# Nanobody changes on a helical patch of a DUF721 protein

The binder covers a helical surface of a DUF721 domain-containing protein from an Acidobacteriota bacterium. The patch is largely hydrophobic, with two glycines that leave the backbone accessible and charged side chains along its edges. All structures and binding outcomes here are computed, and nothing has been measured.

Target sequence: MEPLSGVLFSLYRGSPQYGDWVVASLGAAWPGIVGERLAAECRPIRFRQSELVIAARDLGWAEALRGMKPRLLEKLRAATAGAVADLSVVVGGAGGGVP

Starting nanobody: DVQLQESGGGSVQAGGSLTLSCTASGLISGYNMMGWYRQAPGKERELIATIDSDGNTNYKDSVQGRFIITRDNTGDNTKSTVTLQMNRLKPEDTAVYYCNTFDYDLITFTWGQGTRVTVSS

Predicted structure:
Amino acid sequence: MEPLSGVLFSLYRGSPQYGDWVVASLGAAWPGIVGERLAAECRPIRFRQSELVIAARDLGWAEALRGMKPRLLEKLRAATAGAVADLSVVVGGAGGGVP
Amino acid sequence: DVQLQESGGGSVQAGGSLTLSCTASGLISGYNMMGWYRQAPGKERELIATIDSDGNTNYKDSVQGRFIITRDNTGDNTKSTVTLQMNRLKPEDTAVYYCNTFDYDLITFTWGQGTRVTVSS
Repeated sequence: MEPLSGVLFSLYRGSPQYGDWVVASLGAAWPGIVGERLAAECRPIRFRQSELVIAARDLGWAEALRGMKPRLLEKLRAATAGAVADLSVVVGGAGGGVP
Repeated sequence: DVQLQESGGGSVQAGGSLTLSCTASGLISGYNMMGWYRQAPGKERELIATIDSDGNTNYKDSVQGRFIITRDNTGDNTKSTVTLQMNRLKPEDTAVYYCNTFDYDLITFTWGQGTRVTVSS
């Protein structure tokens, strides 16, 4: 199991679509990574330069998620074999952090 | 169960001050965030200030410098009181103000009933 996950992240690294692939992969497994409660209130939206951006439902959830950042990073590092090294949180998808 | 009791709302002239208070009881852990939200008529509820159990604060820009949130975790670890000192109040601050808690272990918000603040010009 571990070799397949690590191989997939290695194969896609450097691709122009790598960030989109990481987001899609994390989105598909989101409840298993962050738990059902958090998965209902946030979603991954962007990955660039080892930083994952998560969209929270509202500002209250954004502040709550920021307070959990060390715990969330532990889960994300384990799930991505270290590809995710940092985390930031924005509110919603509605014009928050666009590249 | 966490229970919240808010107080201190009322009417005041523009430029005046009010102090809101919120006592949370039944806190399950010391790992939580408390905060104040407000909702003006016809508007979305908005977060205005937070304070965690270590005393770290965060403020919405529109209240920064005018509002001060403080927290007292008195002797019993199952209770905390937060206070929102609101200075130089403006008619735009008129809203229902809600206290809340977020428990980081339970991943749960608990909300107060709200206290009305009216600022007359």

Numbering runs sequentially along each chain rather than following an antibody scheme.

In the starting model, the binder's CDR3 residues F102, Y104, I107 and F109 spread over target L38, G60, W61, A64, G67 and M68. I107 also reaches target R37, while binder Y31, Y104 and D105 meet target R71. Binder M33, Y37 and L47 cover the target's L59, G60 and E63.

Each trial alters the baseline, the best design so far, which is replaced only when a variant improves on it. Changes are always in the binder.

## Trial 1: M33R and T108R

M33R with T108R is predicted to be harmless. In CDR1, M33 packs against target E63, whereas R33 only grazes it, forming no salt bridge despite the opposite charge. In CDR3, position 108 goes from no stable contact to brushing target R37. Binder F109 picks up target A64, but the baseline stays.

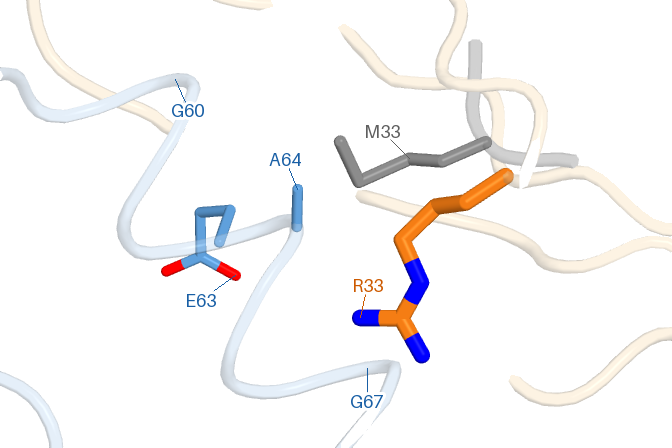
M33R near target G60, E63, A64 and G67, with the old side chain gray, the new one orange and target residues blue. Throughout, dashed lines are the polar contacts of just the one model drawn; the discussion ignores those that don't recur across predictions.

## Trial 2: Y31K and L106T

With Y31K and L106T, predicted binding is about unchanged. Y31 hydrogen-bonds to the backbone of target G67 and leans on R71, and lysine keeps neither contact. In CDR3, T106 skims target R37, where leucine had no lasting partner. The tyrosine's contacts appear dispensable.

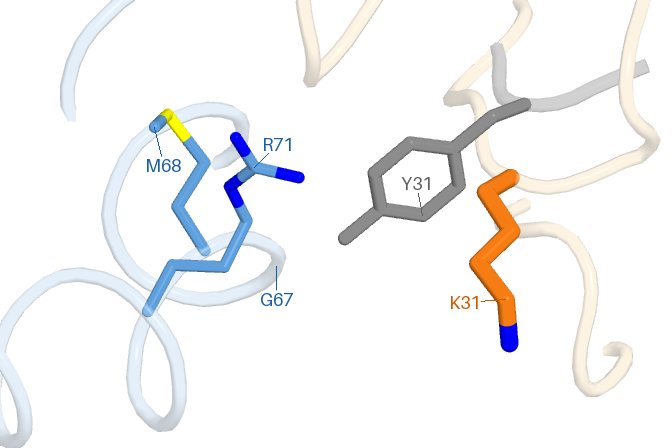
Y31K beside target G67, M68 and R71.

## Trial 3: M33I and Y104L

The variant carrying M33I and Y104L is predicted to bind more weakly. Originally, M33 rests on target E63, while Y104 covers A64, G67 and M68 and makes a backbone hydrogen bond with R71. The variant has no reliable pose. Leucine may cover this shallow surface less well than a flat ring, though M33I could also contribute.

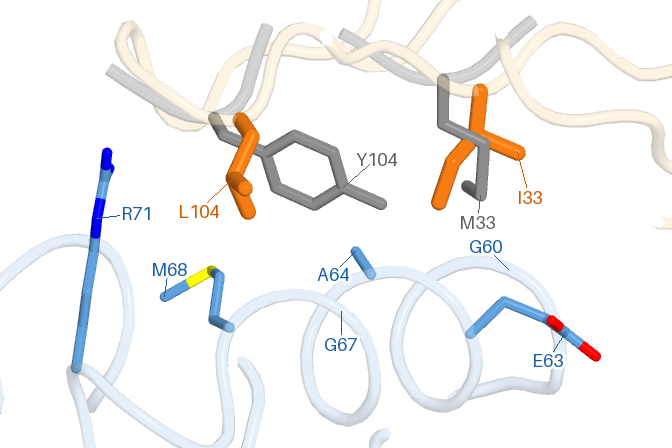
Y104L and M33I with target E63, A64, G67, M68 and R71.

## Trial 4: Y31D and F109H

Y31D and F109H together leave predicted binding much the same. D31 trades the tyrosine's contacts for a salt bridge with target R71. H109 keeps the phenylalanine's packing on target G60 and W61 and adds a hydrogen bond to the G60 backbone. Binder Y104 gains packing on R71, but D105 loses its bridge to that arginine and M33 leaves target E63, so gains and losses may cancel.

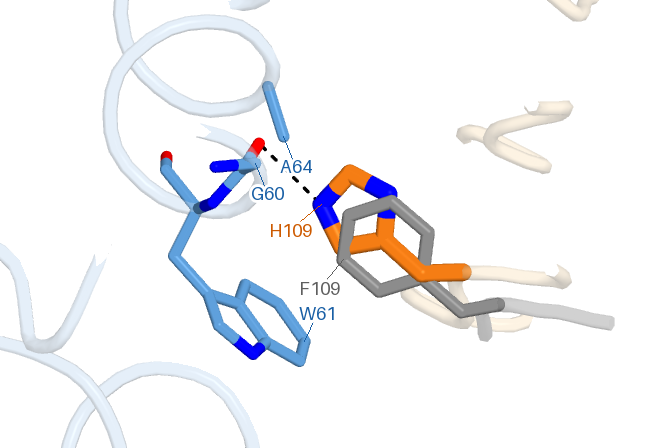
F109H against target G60, W61 and A64.

## Trial 5: I107Y and F109W

Introducing I107Y and F109W is predicted to be harmless. Y107 retains the isoleucine's backbone hydrogen bond with target R37 and its packing on R37, L38 and M68, but loses W61. W109 stays on target G60 and W61 and extends to A64. The larger rings seem to fit without adding any advantage.

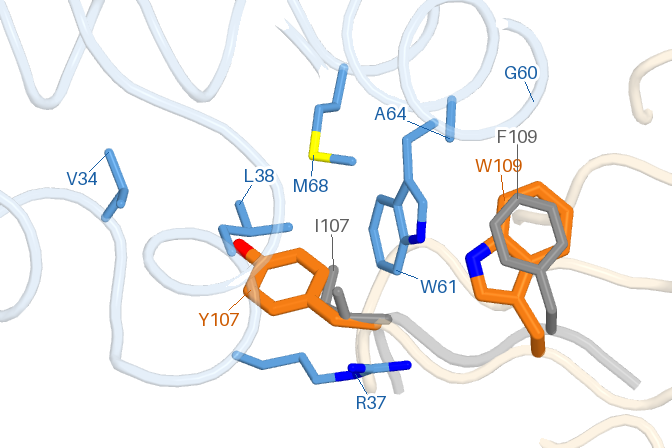
I107Y and F109W among target R37, L38, G60, W61, A64 and M68.

## Trial 6: Y104K and F109M

Y104K combined with F109M is predicted to be harmful. Flexible chains replace the rings that lie on target A64, G67 and M68 and on G60 and W61, and the new contacts cannot be placed with confidence. Lysine also brings positive charge toward target R71. Either change could be responsible.

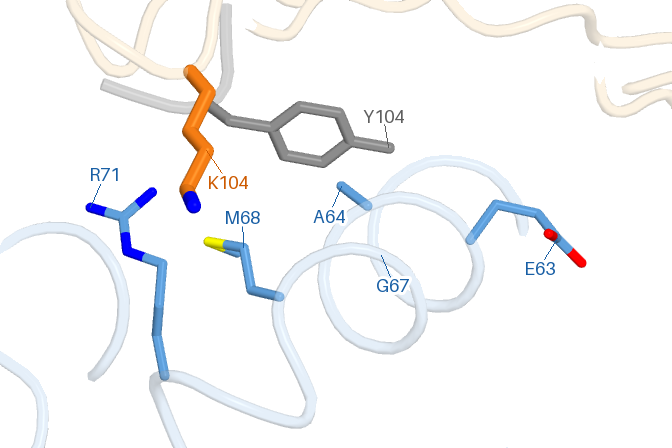
Y104K, overlaid on the baseline pose, near target A64, G67, M68 and R71.

## Trial 7: Y31W and F109Y

After Y31W and F109Y, the nanobody is predicted to bind more weakly. Its pose is too uncertain to say what replaces Y31 on target G67 and R71, or F109 on G60 and W61. Both changes preserve an aromatic ring. The bulk of W31 or the hydroxyl of Y109 might fit poorly, but the contacts offer no explanation.

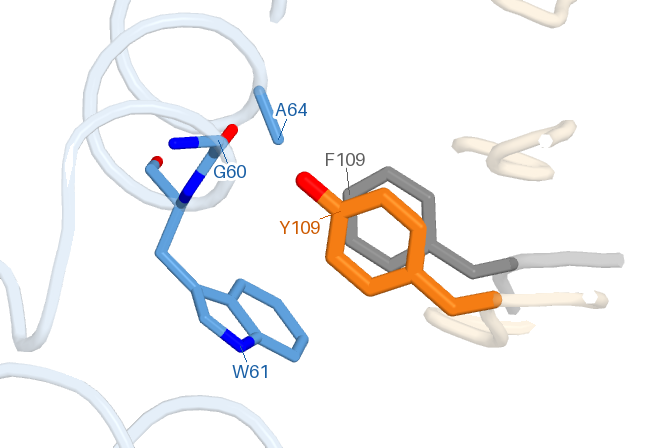
F109Y next to target G60, W61 and A64.

## Trial 8: Y31R and D105S

Y31R plus D105S makes little difference to predicted binding. R31 gives up the tyrosine's contacts with target G67 and R71, and S105 drops the aspartate's salt bridge to R71. Neither finds a new partner. These interactions at the edge probably contribute little, as is common where water competes for polar groups.

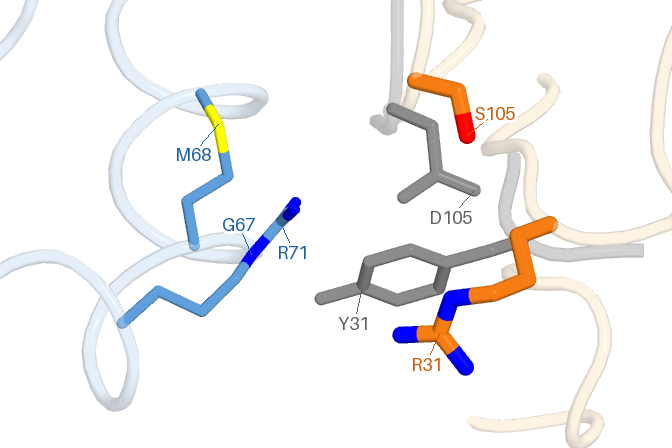
Y31R and D105S around target G67, M68 and R71.

## Trial 9: Y31M and Y104A

The pairing of Y31M and Y104A is predicted to be harmful, and it yields no dependable pose. Alanine removes the ring that spans target A64, G67 and M68, while methionine replaces the ring against R71. Since position 31 has already tolerated lysine, aspartate and arginine, Y104A is the likelier cause.

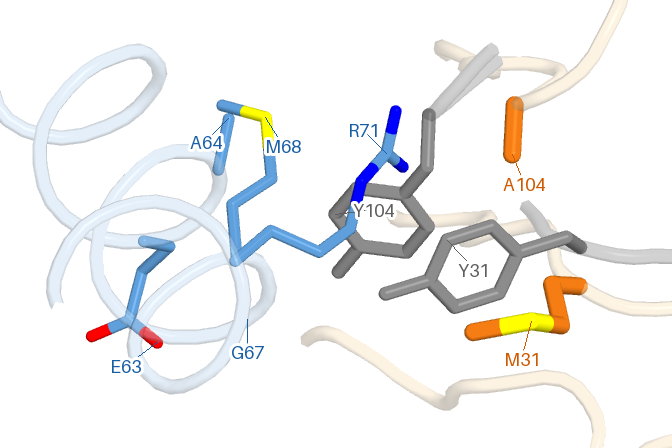
Y104A and Y31M, superimposed on the baseline pose, with target A64, G67, M68 and R71.

## Trial 10: N58Y and I107Y

For N58Y with I107Y, the prediction is essentially unchanged binding. In CDR2, N58 hardly reaches target E63, whereas Y58 packs on both L59 and E63. Y107 again keeps target R37, L38 and M68 while losing W61, and binder Y31 slips off target R71. The added coverage brings no net benefit.

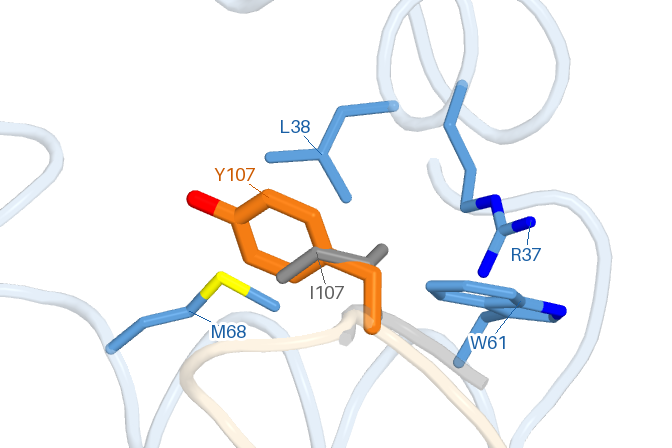
I107Y beside target R37, L38, W61 and M68.

## Trial 11: I107F and F109V

With I107F and F109V, the design is predicted to bind more weakly. No clear pose shows what becomes of the contacts from I107 to target R37, L38, W61 and M68, or from F109 to G60 and W61. Position 107 has accepted a ring before, so suspicion falls more on valine, which may be too short to cover W61.

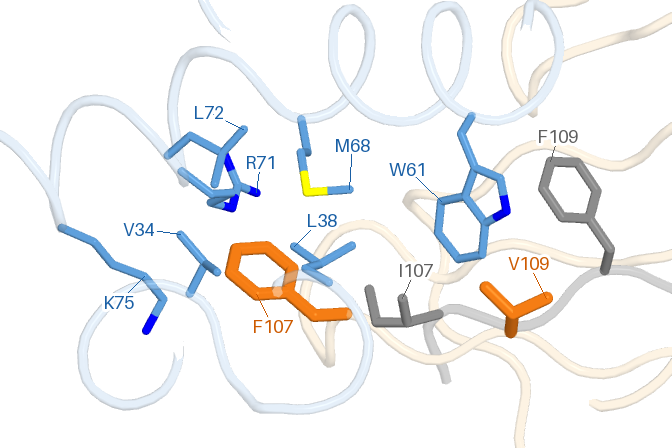
I107F and F109V near target V34, L38, W61, M68 and R71.

## Trial 12: N58R and I107A

The design with N58R and I107A is predicted to bind more tightly and becomes the baseline. Where asparagine made only glancing contact, R58 packs on target E63 and forms a salt bridge with it, though close to the like-charged target R66. A107 keeps only target L38, shedding the isoleucine's other packing and its backbone hydrogen bond with R37.

Binder T108 now rests on R37, and F109 leaves target G60. The new bridge may help, or the smaller side chain may let CDR3 settle differently; this trial cannot separate the two.

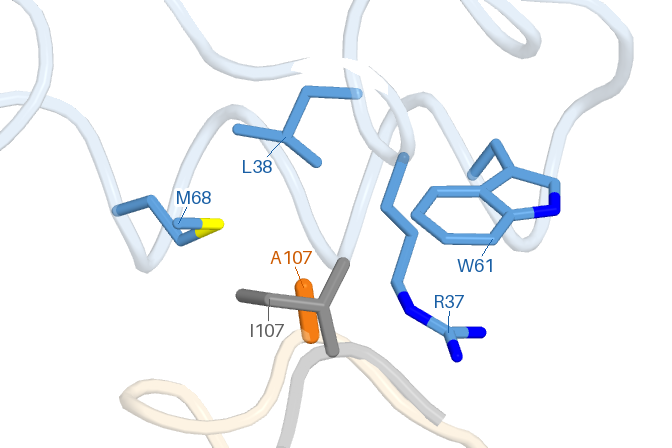
I107A facing target R37, L38, W61 and M68.

## Trial 13: I28P and R58N

Applying I28P and R58N to the new baseline is predicted to be harmful. Position 28 in CDR1 has no persistent target contact as either residue. N58 loses the arginine's bridge and packing, merely brushing target E63. Binder M33 also loses target A64, and T108 loses R37. These losses could account for the decline, but neither change is tested alone.

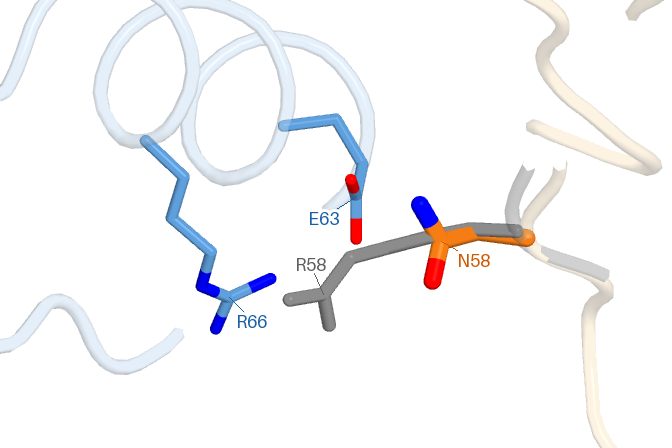
R58N near target E63 and R66.

## Trial 14: F102V and Y104E

F102V and Y104E give a variant predicted to bind much more weakly, with no trustworthy pose. In the baseline, F102 packs on target W61, A64 and M68, and Y104 on G67 and M68. Valine offers less surface, and glutamate puts charge over a nonpolar patch. Together they plausibly dismantle the center of the interface.

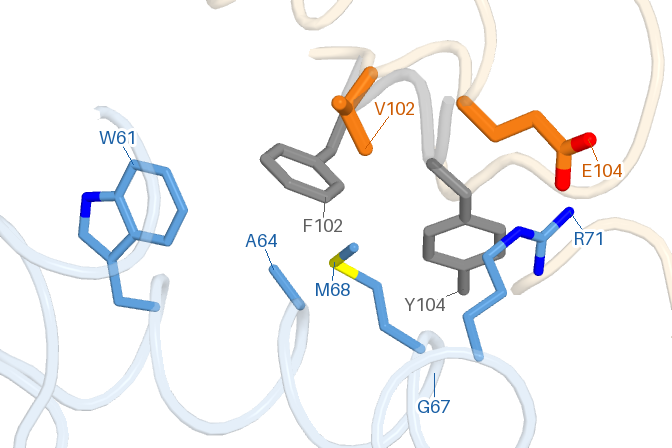
Y104E and F102V, placed on the baseline pose, against target W61, A64, G67, M68 and R71.

## Trial 15: Y31D and R58N

Y31D with R58N is predicted to be helpful, and both are carried forward. D31 replaces the tyrosine's packing on target R71 with a salt bridge. N58 gives up the arginine's bridge but now packs on target E63 and hydrogen-bonds to it, without placing a positive charge near R66.

The bridge from position 58 therefore appears unnecessary. This baseline differs from the start only by Y31D and I107A. Both of this trial's changes have appeared before without a gain, so their effects probably depend on context.

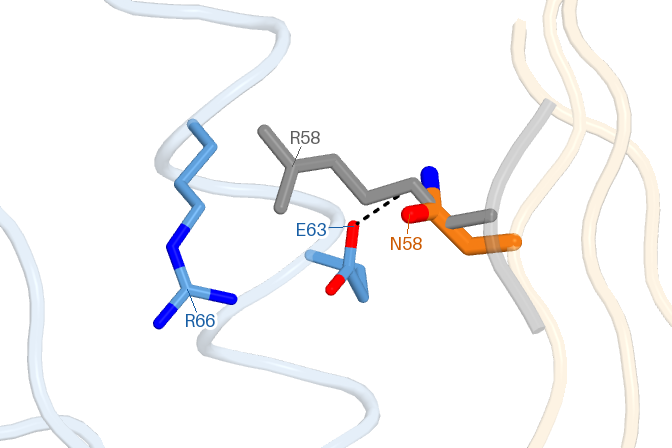
R58N alongside target E63 and R66.

## Trial 16: Y104H and F109Y

Y104H together with F109Y is predicted to be very harmful. The baseline has Y104 on target G67, M68 and R71 and F109 on W61, while the variant's placement is unresolved. Histidine is smaller and more polar than tyrosine, and Y109 also features in the weaker variant of trial 7. Ring shape alone seems insufficient.

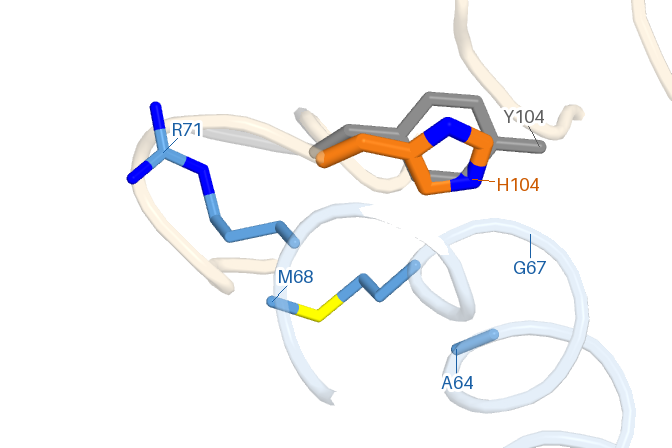
Y104H by target A64, G67, M68 and R71.

## Trial 17: D31G and F102L

The nanobody bearing D31G and F102L is predicted to bind far more weakly and cannot be positioned reliably. Glycine removes the side chain that bridges to target R71 and may loosen CDR1. Leucine stays hydrophobic but lacks the broad face that F102 presents to target W61, A64 and M68. Given the tolerance seen at position 31, F102L is the stronger suspect.

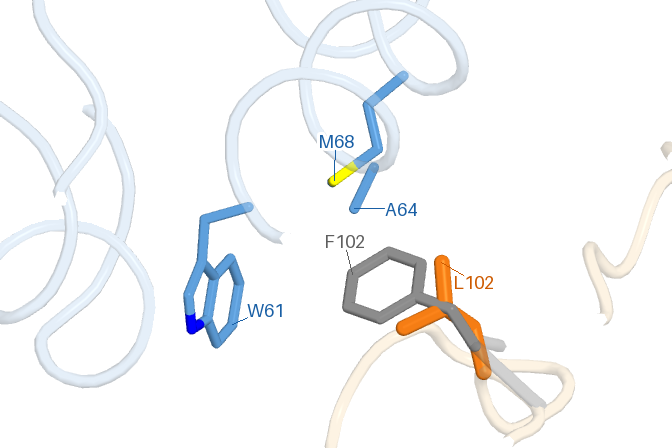
F102L, laid over the baseline pose, with target W61, A64 and M68.

## Trial 18: I28P and D52T

With I28P and D52T, the design is predicted to bind more tightly, and it takes over as the baseline. Neither position 28 nor position 52, in CDR2, holds a target contact before or after, and binder D31 loses its bridge to target R71. The contacts do not explain the gain. Loop shape may matter, but I28P also appears in the weaker variant of trial 13, so proline cannot simply take the credit.

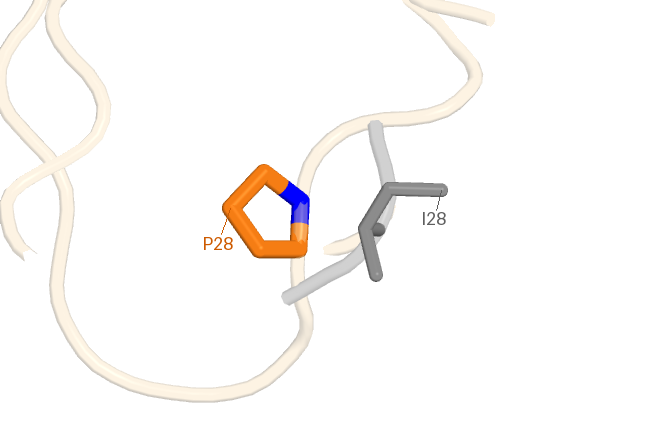
I28P, with no target residue close enough to be drawn.

## Trial 19: P28I and A107I

P28I and A107I, which restore two starting residues, are predicted to be harmful. Position 28 remains out of contact. A107 packs on target L38 and M68, and isoleucine adds R37 and W61 along with the backbone hydrogen bond to R37. Binder D31 regains its bridge to target R71, T108 trades packing on R37 for a hydrogen bond, and L47 loses target G60.

The added contacts do not translate into better predicted binding. The result agrees with trial 12 in favoring alanine at 107, although P28I may share the blame.

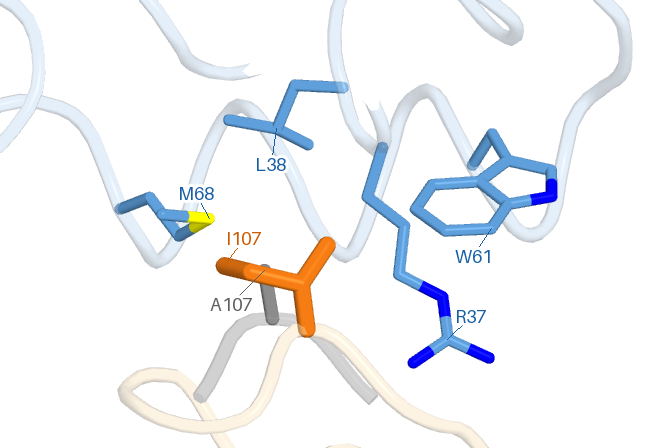
A107I among target R37, L38, W61 and M68.

## The resulting design

The best design overall comes from trial 18 and carries I28P, Y31D, D52T and I107A. It is predicted to bind much more tightly than the starting nanobody, with moderate confidence in the modelled interface.

Final sequence: DVQLQESGGGSVQAGGSLTLSCTASGLPSGDNMMGWYRQAPGKERELIATITSDGNTNYKDSVQGRFIITRDNTGDNTKSTVTLQMNRLKPEDTAVYYCNTFDYDLATFTWGQGTRVTVSS

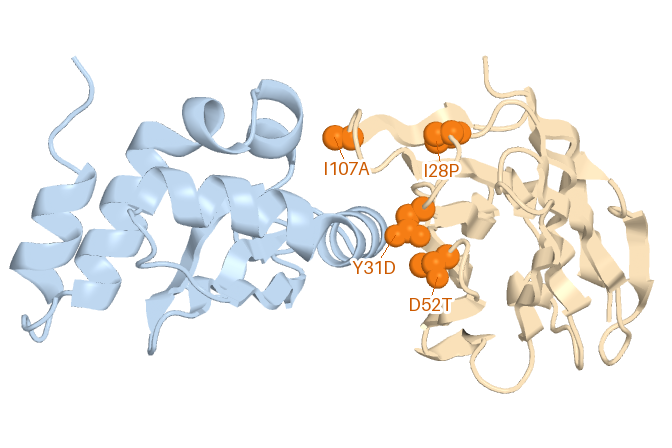
The whole final complex, with the target pale blue, the binder pale orange and side chains that differ from the start as orange spheres.

## What this target wants

The predictions favor an aromatic CDR3 over the target's hydrophobic center: F102 on W61, A64 and M68, Y104 on G67, M68 and R71, and F109 on W61. Every variant that replaces F102 or Y104 fares worse, though always with a second change. Position 109 tolerates histidine or tryptophan, whereas methionine, valine and tyrosine appear only in weaker variants.

Beside this core, the predictions lean toward a small alanine at binder position 107, on target L38 and M68, with T108 against R37. Larger residues there offer no evident advantage. On the other flank, binder M33, T50 and N58 pack around target E63, and L47 covers L59 and G60.

Edge charges look negotiable. Binder D105 bridges to target R71 in the final model, but its loss is tolerated in trial 8, and D31 makes no lasting contact in that final model. P28 and T52 are favored as a pair, for reasons the contacts leave open. The predictions argue against shrinking the central rings, putting charge in their place, or judging a design by how many contacts it adds.